The target was a thioredoxin domain-containing protein from Dikarya.

Target sequence: MASASQDSNTRSQPAGGELASFKSIPAKETSPVPTVGDIAPSSPKLRLPDGKLTIIAFLRHCGCPFAEKTFRTLADVSEEHHDVHCIAVSHSSEEATDRWLPQVGGTWSTDVIVDEERDLYAKWGLGLSSTWHALSPSVLWSAYKLGTGEGIWNRTTESGSRWQMSGAFAVNRFGTVVWAHVARSADDIPDFQQALKALSGK

Starting nanobody, numbered sequentially along the chain: QVQLVESGGGLVRTGGSLRLSCAASGSSSGGYTFKWYRQAPGLQREWIATIWVMGIVTYASSVEGRFTGSRENEETVYLYLNNLEPEDTAVYYCEVIVGKTGESYWGQGTQVTVSS

Predicted complex (target, then binder):
């Protein structure tokens, strides 16, 4: 078992998945996006309430610089706020997600759910975006600025779709949504300090 | 450096149950994520379950519903194997990933044998 078969070889990135990330994918029927005051959805992959203050980030695909920035920020929150259950949801495959996580700084105290079929995204009201949402000139400029300013560049996407919308939610101990952020564009990164403030209120 | 000890394997009849455990020891400032794998003779290693730092457990479709992972504490996890079939015969391995560094450590494995 400890021989070479389990090591770095599983971390290779096949180049072909990048083109597949641009392919049209079938829309899924979505539930309404939860808003502040709603009872959060609960499902087998993510049961709520779980007795904890919770922040859930639904990522763009693994490889996206905006997903990387979102994840790094969430992981920082998980280390600073041990009373908050930080959860990232990925729609990239299990293998692609596993290879991506070390590249983006490791999980720290963040739990990760792989939702390759996008059922959780749909349950939380996150459907598909337009080409403009993902690829407008302002979004591309934001990606460039993120790369030059913070060293966060586009990575090869092995699995996942560029058209899957992202968002983030904060849920209190009783299962009530207290903060919600549905991305208006791919570069619309959630501000988790707002989530923390909402969780600390009352 | 983290050292892992798996235990709980053994011989069991079809339909039986076992509890595997994985305990990490060593110095680490980050949380631990535990992954369970198995490798049957002549087959590739198969991922089974991930037990995340804060207690979420995710499963491979091949074992979902029959196997249950749980975290006892920061350093120890269990994998409950229920309704075992001969196809579940394998060496079961635990991997620990240190959340802060992403470093990965492996145990030596524990044999599970399911007889008909």
């Amino acid at each position: 078992m400890a021989s070479a078969s389990q090591d770095s070889n599983t971390r290779s990135q096949p180049a072909g998945g990048e083109l597949a990330s641009f392919k049209s994918i079938p829309a899924k029927e979505t539930s309404p996006v939860p808003t502040v005051g709603d009872i959060a959805p609960s499902s087998p992959k993510l049961r709520l309430p779980d007795g904890k203050l919770t922040i859930i980030a639904f990522l763009r695909h693994c490889g996206c610089p905006f997903a990387e920035k979102t994840f790094r920020t969430l992981a920082d929150v998980s280390e600073e706020h041990h009373d908050v259950h930080c959860i990232a949801v990925s729609h990239s495959s299990e293998e692609a997600t596993d290879r991506w996580l070390p590249q983006v700084g490791g999980t720290w105290s963040t739990d990760v759910i792989v939702d390759e079929e996008r059922d959780l995204y749909a349950k939380w009201g996150l459907g598909l975006s337009s080409t403009w949402h993902a690829l407008s000139p302002s979004v591309l400029w934001s990606a460039y600025k993120l790369g030059t300013g913070e060293g966060i560049w586009n990575r090869t996407t092995e699995s996942g779709s560029r058209w899957q919308m992202s968002g983030a939610f904060a849920v209190n101990r009783f299962g009530t949504v207290v903060w919600a952020h549905v991305a208006r564009s791919a570069d619309d990164i959630p501000d988790f300090q707002q989530a923390l403030k909402a969780l600390s209120g009352k | 450096q983290v050292q892992l000890v798996e235990s709980g394997g053994g011989l069991v009849r079809t339909g039986g149950s076992l509890r595997l455990s994985c305990a990490a020891s060593g110095s680490s400032s980050g949380g631990y994520t535990f992954k369970w794998y198995r490798q049957a003779p002549g087959l590739q290693r198969e991922w089974i379950a991930t037990i995340w730092v804060m207690g979420i457990v995710t499963y491979a479709s091949s074992v979902e519903g029959r196997f249950t992972g749980s975290r006892e504490n920061e350093e120890t996890v269990y994998l409950y194997l229920n309704n075992l079939e001969p196809e579940d015969t394998a060496v079961y391995y635990c991997e620990v990933i240190v959340g802060k560094t992403g470093e990965s450590y492996w145990g030596q494995g524990t044999q599970v044998t399911v007889s008909s």

All structures and binding outcomes here are computed predictions, and none comes from an assay.

The first mutant carried W52R in the nanobody's CDR2, and the predicted verdict was an improved binder. Trp52 had rested against the target's Asp111 and Val112 and hydrogen-bonded to the Val112 backbone. Arginine kept all of that and added salt bridges to Glu94 and Asp98, an acidic pair on a target helix that probably favored its positive charge. The pose also shifted. The binder's Thr50 gained a hydrogen bond to the target's Glu94, and its Met54 settled against Ser109 while leaving Lys52 and His85. The binder's Gly55 lost its backbone hydrogen bond to Asp111. This mutant became the running best.

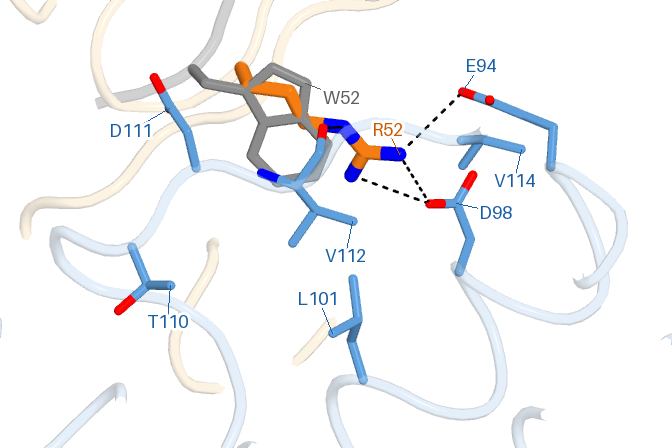
W52R near target residues Glu94, Asp98, Asp111 and Val112, with the old side chain in gray, the new one in orange and the target in blue. Each close-up shows one of several predicted models, with close polar atoms joined by dashes; the description keeps to bonds found in a majority of the models.

When T58Q was applied to that design, predicted binding went up. Thr58, also in CDR2, had only grazed the target's Glu94 and Ile113. Glutamine lay against Ile113 and hydrogen-bonded to the backbone of Val114, so its extra length seems to have brought a polar group within reach of the target strand. The replacement was carried forward alongside W52R.

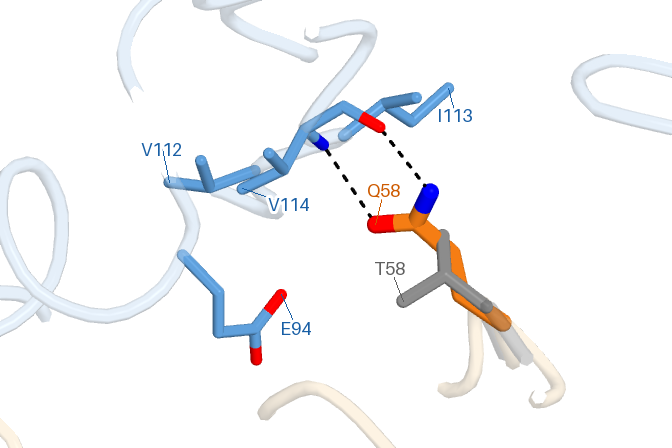
T58Q with target residues Glu94, Val112, Ile113 and Val114.

Grafting V57I onto the running best loosened its modelled grip on the target. Neither valine nor isoleucine made a lasting target contact from this CDR2 position, but the neighboring Ile56 lost its packing against the target's Ile87. The added bulk may have acted indirectly, by nudging the loop. Val57 stayed.

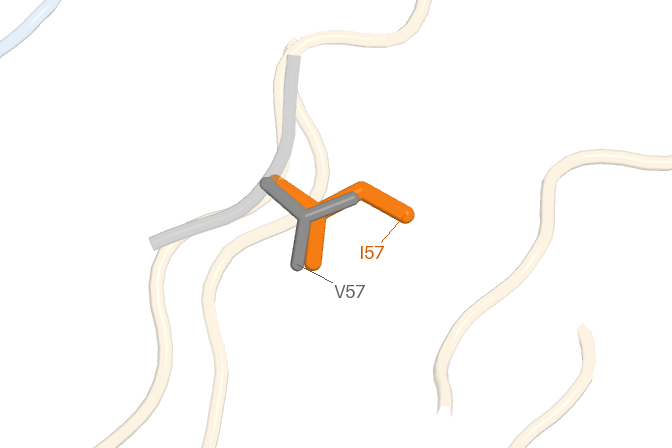
V57I, with no target residue close enough to be drawn.

With I56Q, predicted affinity worsened sharply. The binder's Ile56 had nestled against His85, Ile87, Asp111 and Ile113 on the target's strands, while its backbone hydrogen-bonded to Asp111. The glutamine mutant could not be placed with confidence, so its contacts could not be read. A polar amide was presumably a poor substitute for a hydrocarbon side chain beside the target's isoleucines, and Ile56 was retained.

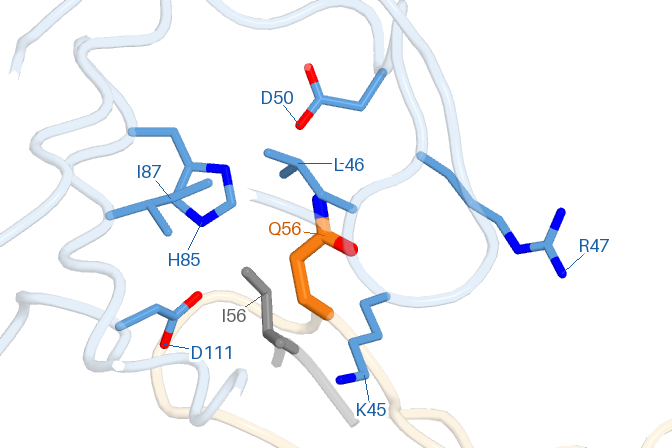
I56Q with target residues including His85, Ile87 and Asp111.

From what the model said, V53N likely diminished binding a great deal. Val53 in CDR2 had leaned on the target's Ser109 and Thr110 and made a backbone hydrogen bond to Asp111. No reliable binding mode emerged with asparagine. Valine is nonpolar and favors an extended backbone, and losing either property could have unsettled this stretch. The replacement was dropped.

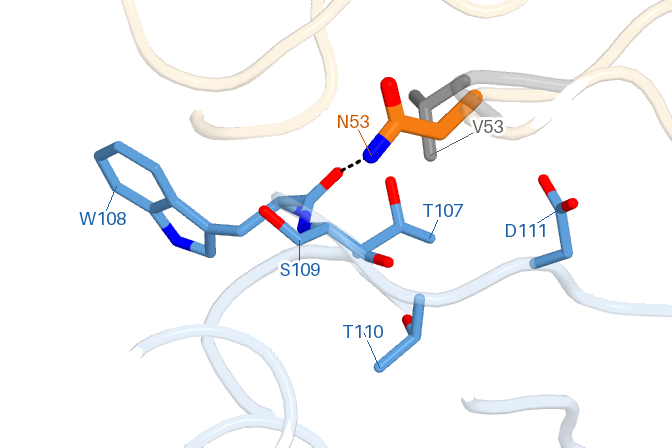
V53N beside the target segment from Thr107 to Asp111.

The verdict on R52P was a severely impaired binder in the prediction. Its position on the target was uncertain. Proline cannot supply the charge that the binder's Arg52 had offered Glu94 and Asp98, nor donate a hydrogen bond to the Val112 backbone, and its ring may also have distorted CDR2. The running best kept arginine.

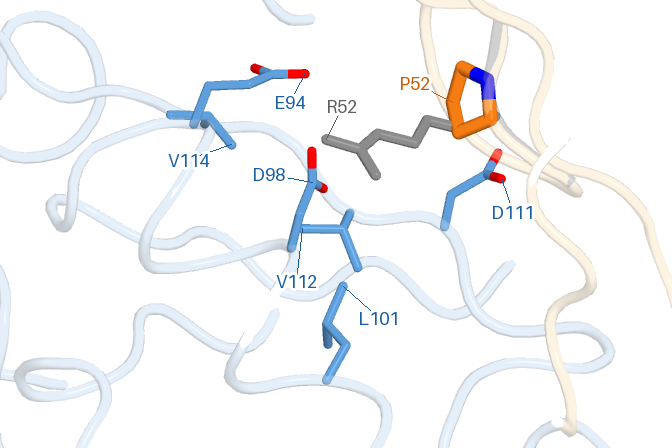
R52P, laid onto the earlier design's pose, with target residues Glu94, Asp98, Asp111 and Val112.

When M54F was introduced in CDR2, predicted binding went far down. Met54 had lain against the target's Ser109 and Asp111, with its backbone hydrogen-bonded to the latter. The phenylalanine mutant had no dependable pose. A rigid ring may have been unable to follow a surface that the slender, flexible methionine could, and it was not adopted.

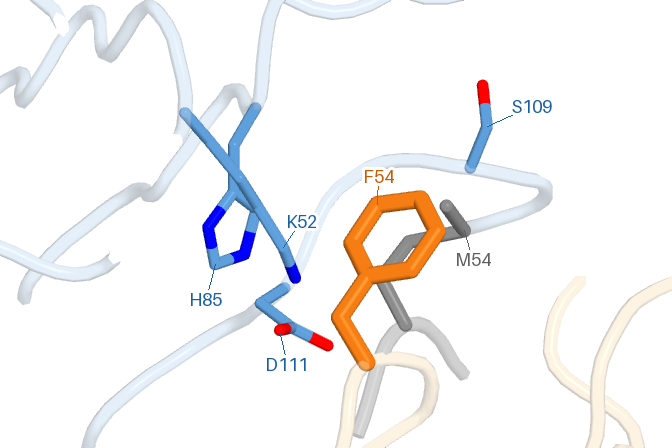
M54F with target residues Lys52, His85, Ser109 and Asp111.

Putting R52N into the running best greatly weakened its modelled hold, and no trustworthy complex was obtained. Asparagine can donate hydrogen bonds, but it is short and neutral. It probably could not span the gap between the target's acidic helix and Val112 as the binder's arginine had. Polarity alone did not seem sufficient, and Arg52 remained.

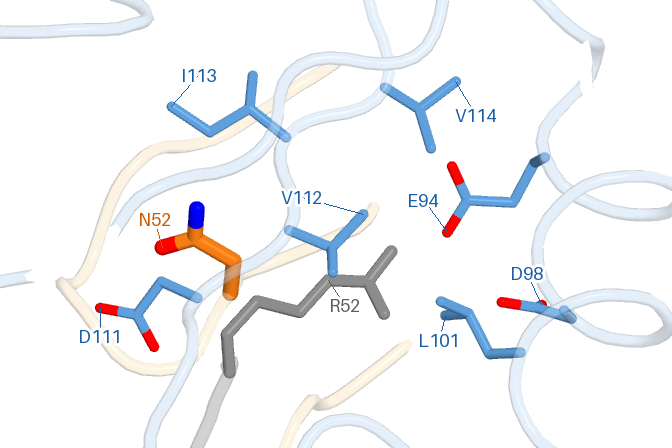
R52N with target residues Glu94, Asp98, Asp111 and Val112.

For G99Y, in CDR3, computed affinity fell steeply. The binder's Gly99 had formed a backbone-to-backbone hydrogen bond with Thr107 in a target loop, whereas the tyrosine mutant could not be docked convincingly. Glycine allows close approach and backbone angles that other residues find difficult, and either might have mattered here. It was left in place.

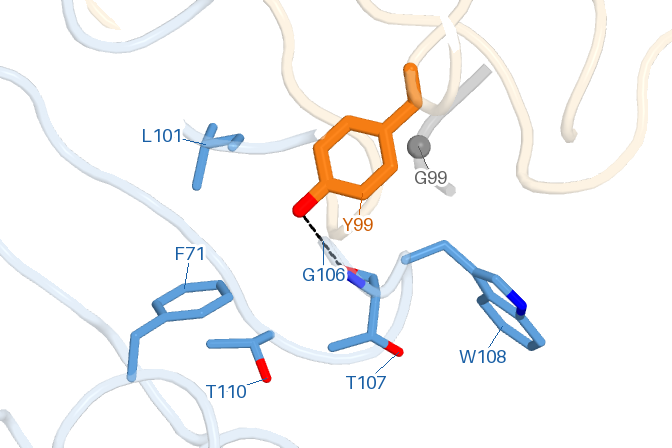
G99Y with target residues including Gly106, Thr107 and Trp108.

The model suggested that T50R would strongly diminish binding. Thr50 in CDR2 had hydrogen-bonded to the target's Glu94, and with arginine there the binder found no well-defined pose. A positive charge might look attractive beside glutamate, but the binder's Lys35 and Arg52 were already paired with Glu94 and Asp98. Another long cation may have brought crowding and repulsion, and threonine was kept.

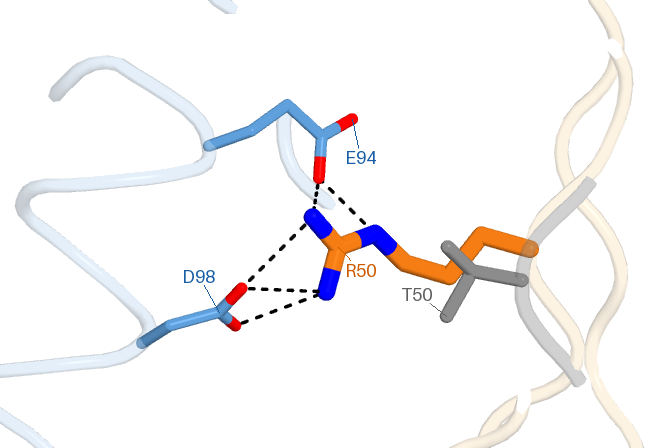
T50R with target residues Glu94 and Asp98.

The M54L mutant was predicted to be a much poorer binder. Leucine reproduced methionine's contacts with the target's Ser109 and Asp111, including the backbone hydrogen bond, but its neighbors changed. The binder's Arg52 no longer packed against Asp111, Val53 traded Ser109 for Thr107, and Ile56 lost its backbone hydrogen bond to Asp111. Taken with the phenylalanine result, this suggested that an unbranched, flexible side chain let CDR2 seat properly. Met54 stayed.

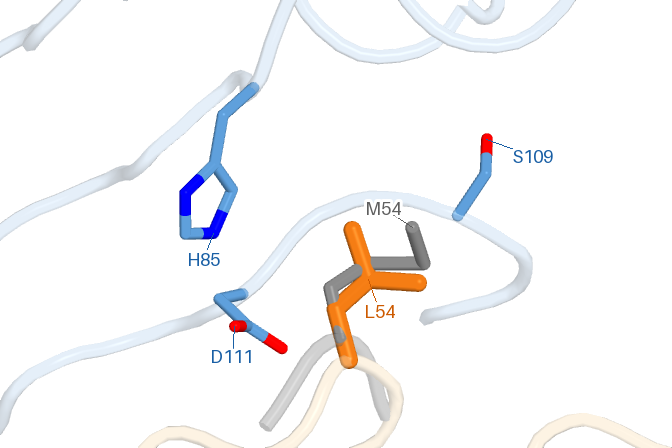
M54L with target residues His85, Ser109 and Asp111.

With G31W applied in CDR1, predicted binding went down. Gly31 had made a backbone-to-backbone hydrogen bond with the target's Thr107. Tryptophan gave this up and lay against the target's Trp108 and Ser109, while the binder's Trp106 picked up a contact with the target's Ser5. The new packing apparently did not compensate for the lost backbone pairing, and the mutant was set aside.

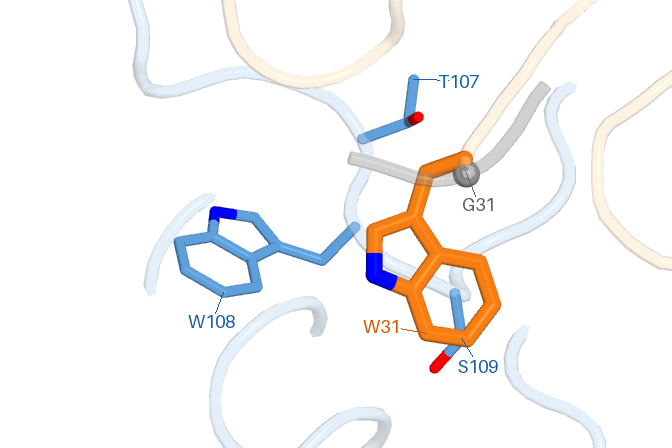
G31W with target residues Thr107, Trp108 and Ser109.

Grafting I56K onto the running best loosened its predicted grip drastically and left its placement unresolved. Lysine would put a charge where the binder's isoleucine had covered the target's Ile87 and Ile113, and the nearby Asp111 evidently did not rescue it. As with glutamine, the simplest reading was that this patch preferred a nonpolar partner. Ile56 was again retained.

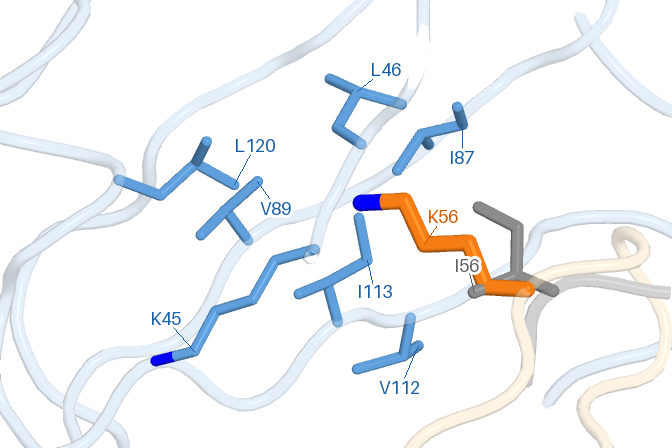
I56K, laid onto the earlier design's pose, with target residues including Leu46, Ile87 and Ile113.

After K35V, modelled affinity was far lower. Lys35 in CDR1 had formed salt bridges with the target's Glu94 and Asp98, while the short, uncharged valine made no persistent contact. The pose moved, and the binder's Thr50 lost its hydrogen bond to Glu94. Lysine therefore seemed to help position the nanobody on the acidic helix, a job that Arg52 did not cover alone. The replacement was discarded.

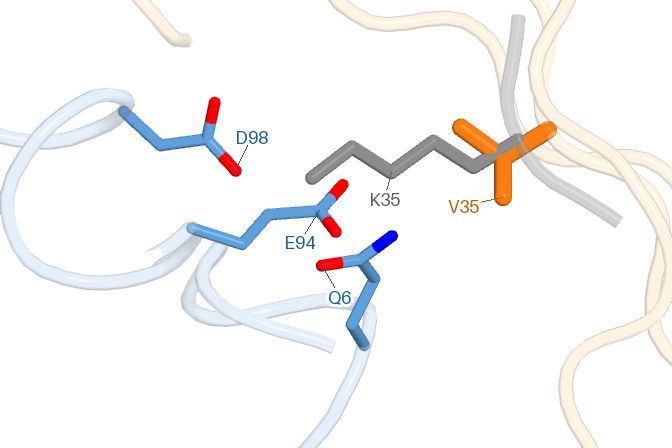
K35V with target residues Gln6, Glu94 and Asp98.

According to the model, R52Y likely reduced binding by a wide margin. Tyrosine still touched the target's Asp111 and Val112, but lacked arginine's salt bridges and its hydrogen bond to the Val112 backbone. The binder's Val53 also came off Ser109, and Ile56 lost its backbone bond to Asp111. Both arginine and the original tryptophan had bonded to Val112, so packing alone appeared to be inadequate at this position. Arg52 was kept.

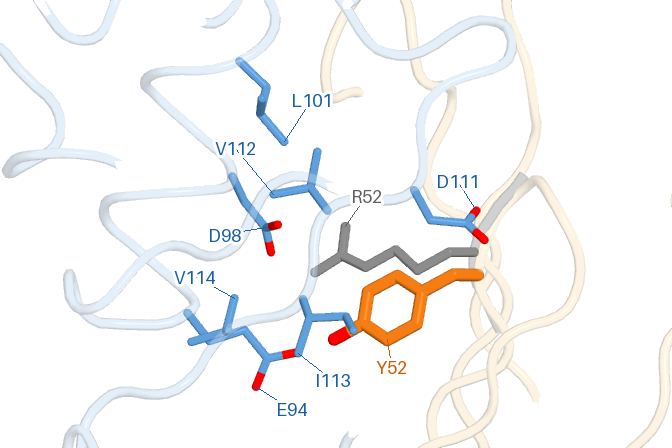
R52Y with target residues Glu94, Asp98, Asp111 and Val112.

The predicted verdict on G99N was a badly impaired binder. Asparagine packed against the target's Thr107 and hydrogen-bonded to both its side chain and its backbone, but the backbone-to-backbone bond made by the binder's Gly99 was gone. Such a full set of contacts did not readily explain so large a loss. Since tyrosine had also fared poorly, glycine's small size or conformational freedom may have been what counted, and it stayed.

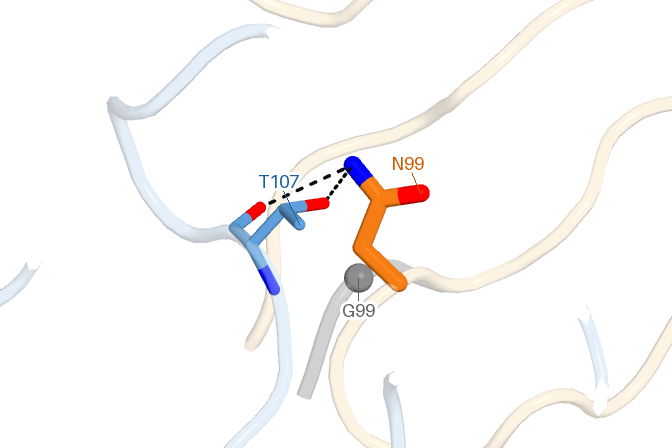
G99N with target residue Thr107.

The best design overall was the mutant carrying W52R and T58Q. It was predicted to bind far better than the starting nanobody, with moderate confidence in the modelled interface.

Final sequence: QVQLVESGGGLVRTGGSLRLSCAASGSSSGGYTFKWYRQAPGLQREWIATIRVMGIVQYASSVEGRFTGSRENEETVYLYLNNLEPEDTAVYYCEVIVGKTGESYWGQGTQVTVSS

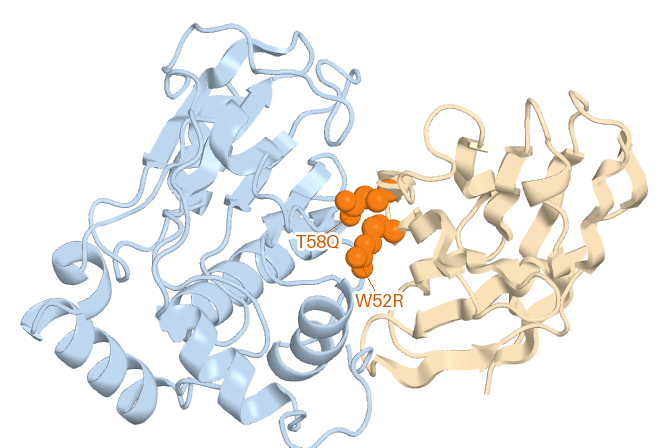
The whole final complex, with the target in pale blue, the binder in pale orange and the side chains changed by W52R and T58Q as orange spheres.

The predictions favored a binder that met the target's helical Glu94 and Asp98 with well-placed positive charges, from Lys35 and Arg52, and with a small hydrogen-bonding partner for Glu94 at Thr50. Arginine suited position 52 best, apparently because it reached both the acids and the Val112 backbone. Along the target stretch from Ser109 to Val114, they favored a CDR2 whose backbone bonded to Asp111. That meant a compact nonpolar Val53, a flexible Met54, a hydrophobic Ile56 over Ile87 and Ile113, and a longer polar Gln58 reaching the Val114 backbone. At the target's Thr107, they favored glycines at binder positions 31 and 99, pairing main chain with main chain.

The changes to avoid, on these predictions, were polar or charged residues at binder position 56, asparagine at 53, branched or aromatic substitutes at 54, and proline, asparagine or tyrosine at 52. Removing the charge at 35 or adding one at 50 was also disfavored, as was extra bulk at 57 or on either glycine. New contacts were predicted to help when they left the backbone hydrogen bonds of the replaced residue intact, and did not pay when they displaced the pairing with the target's Thr107.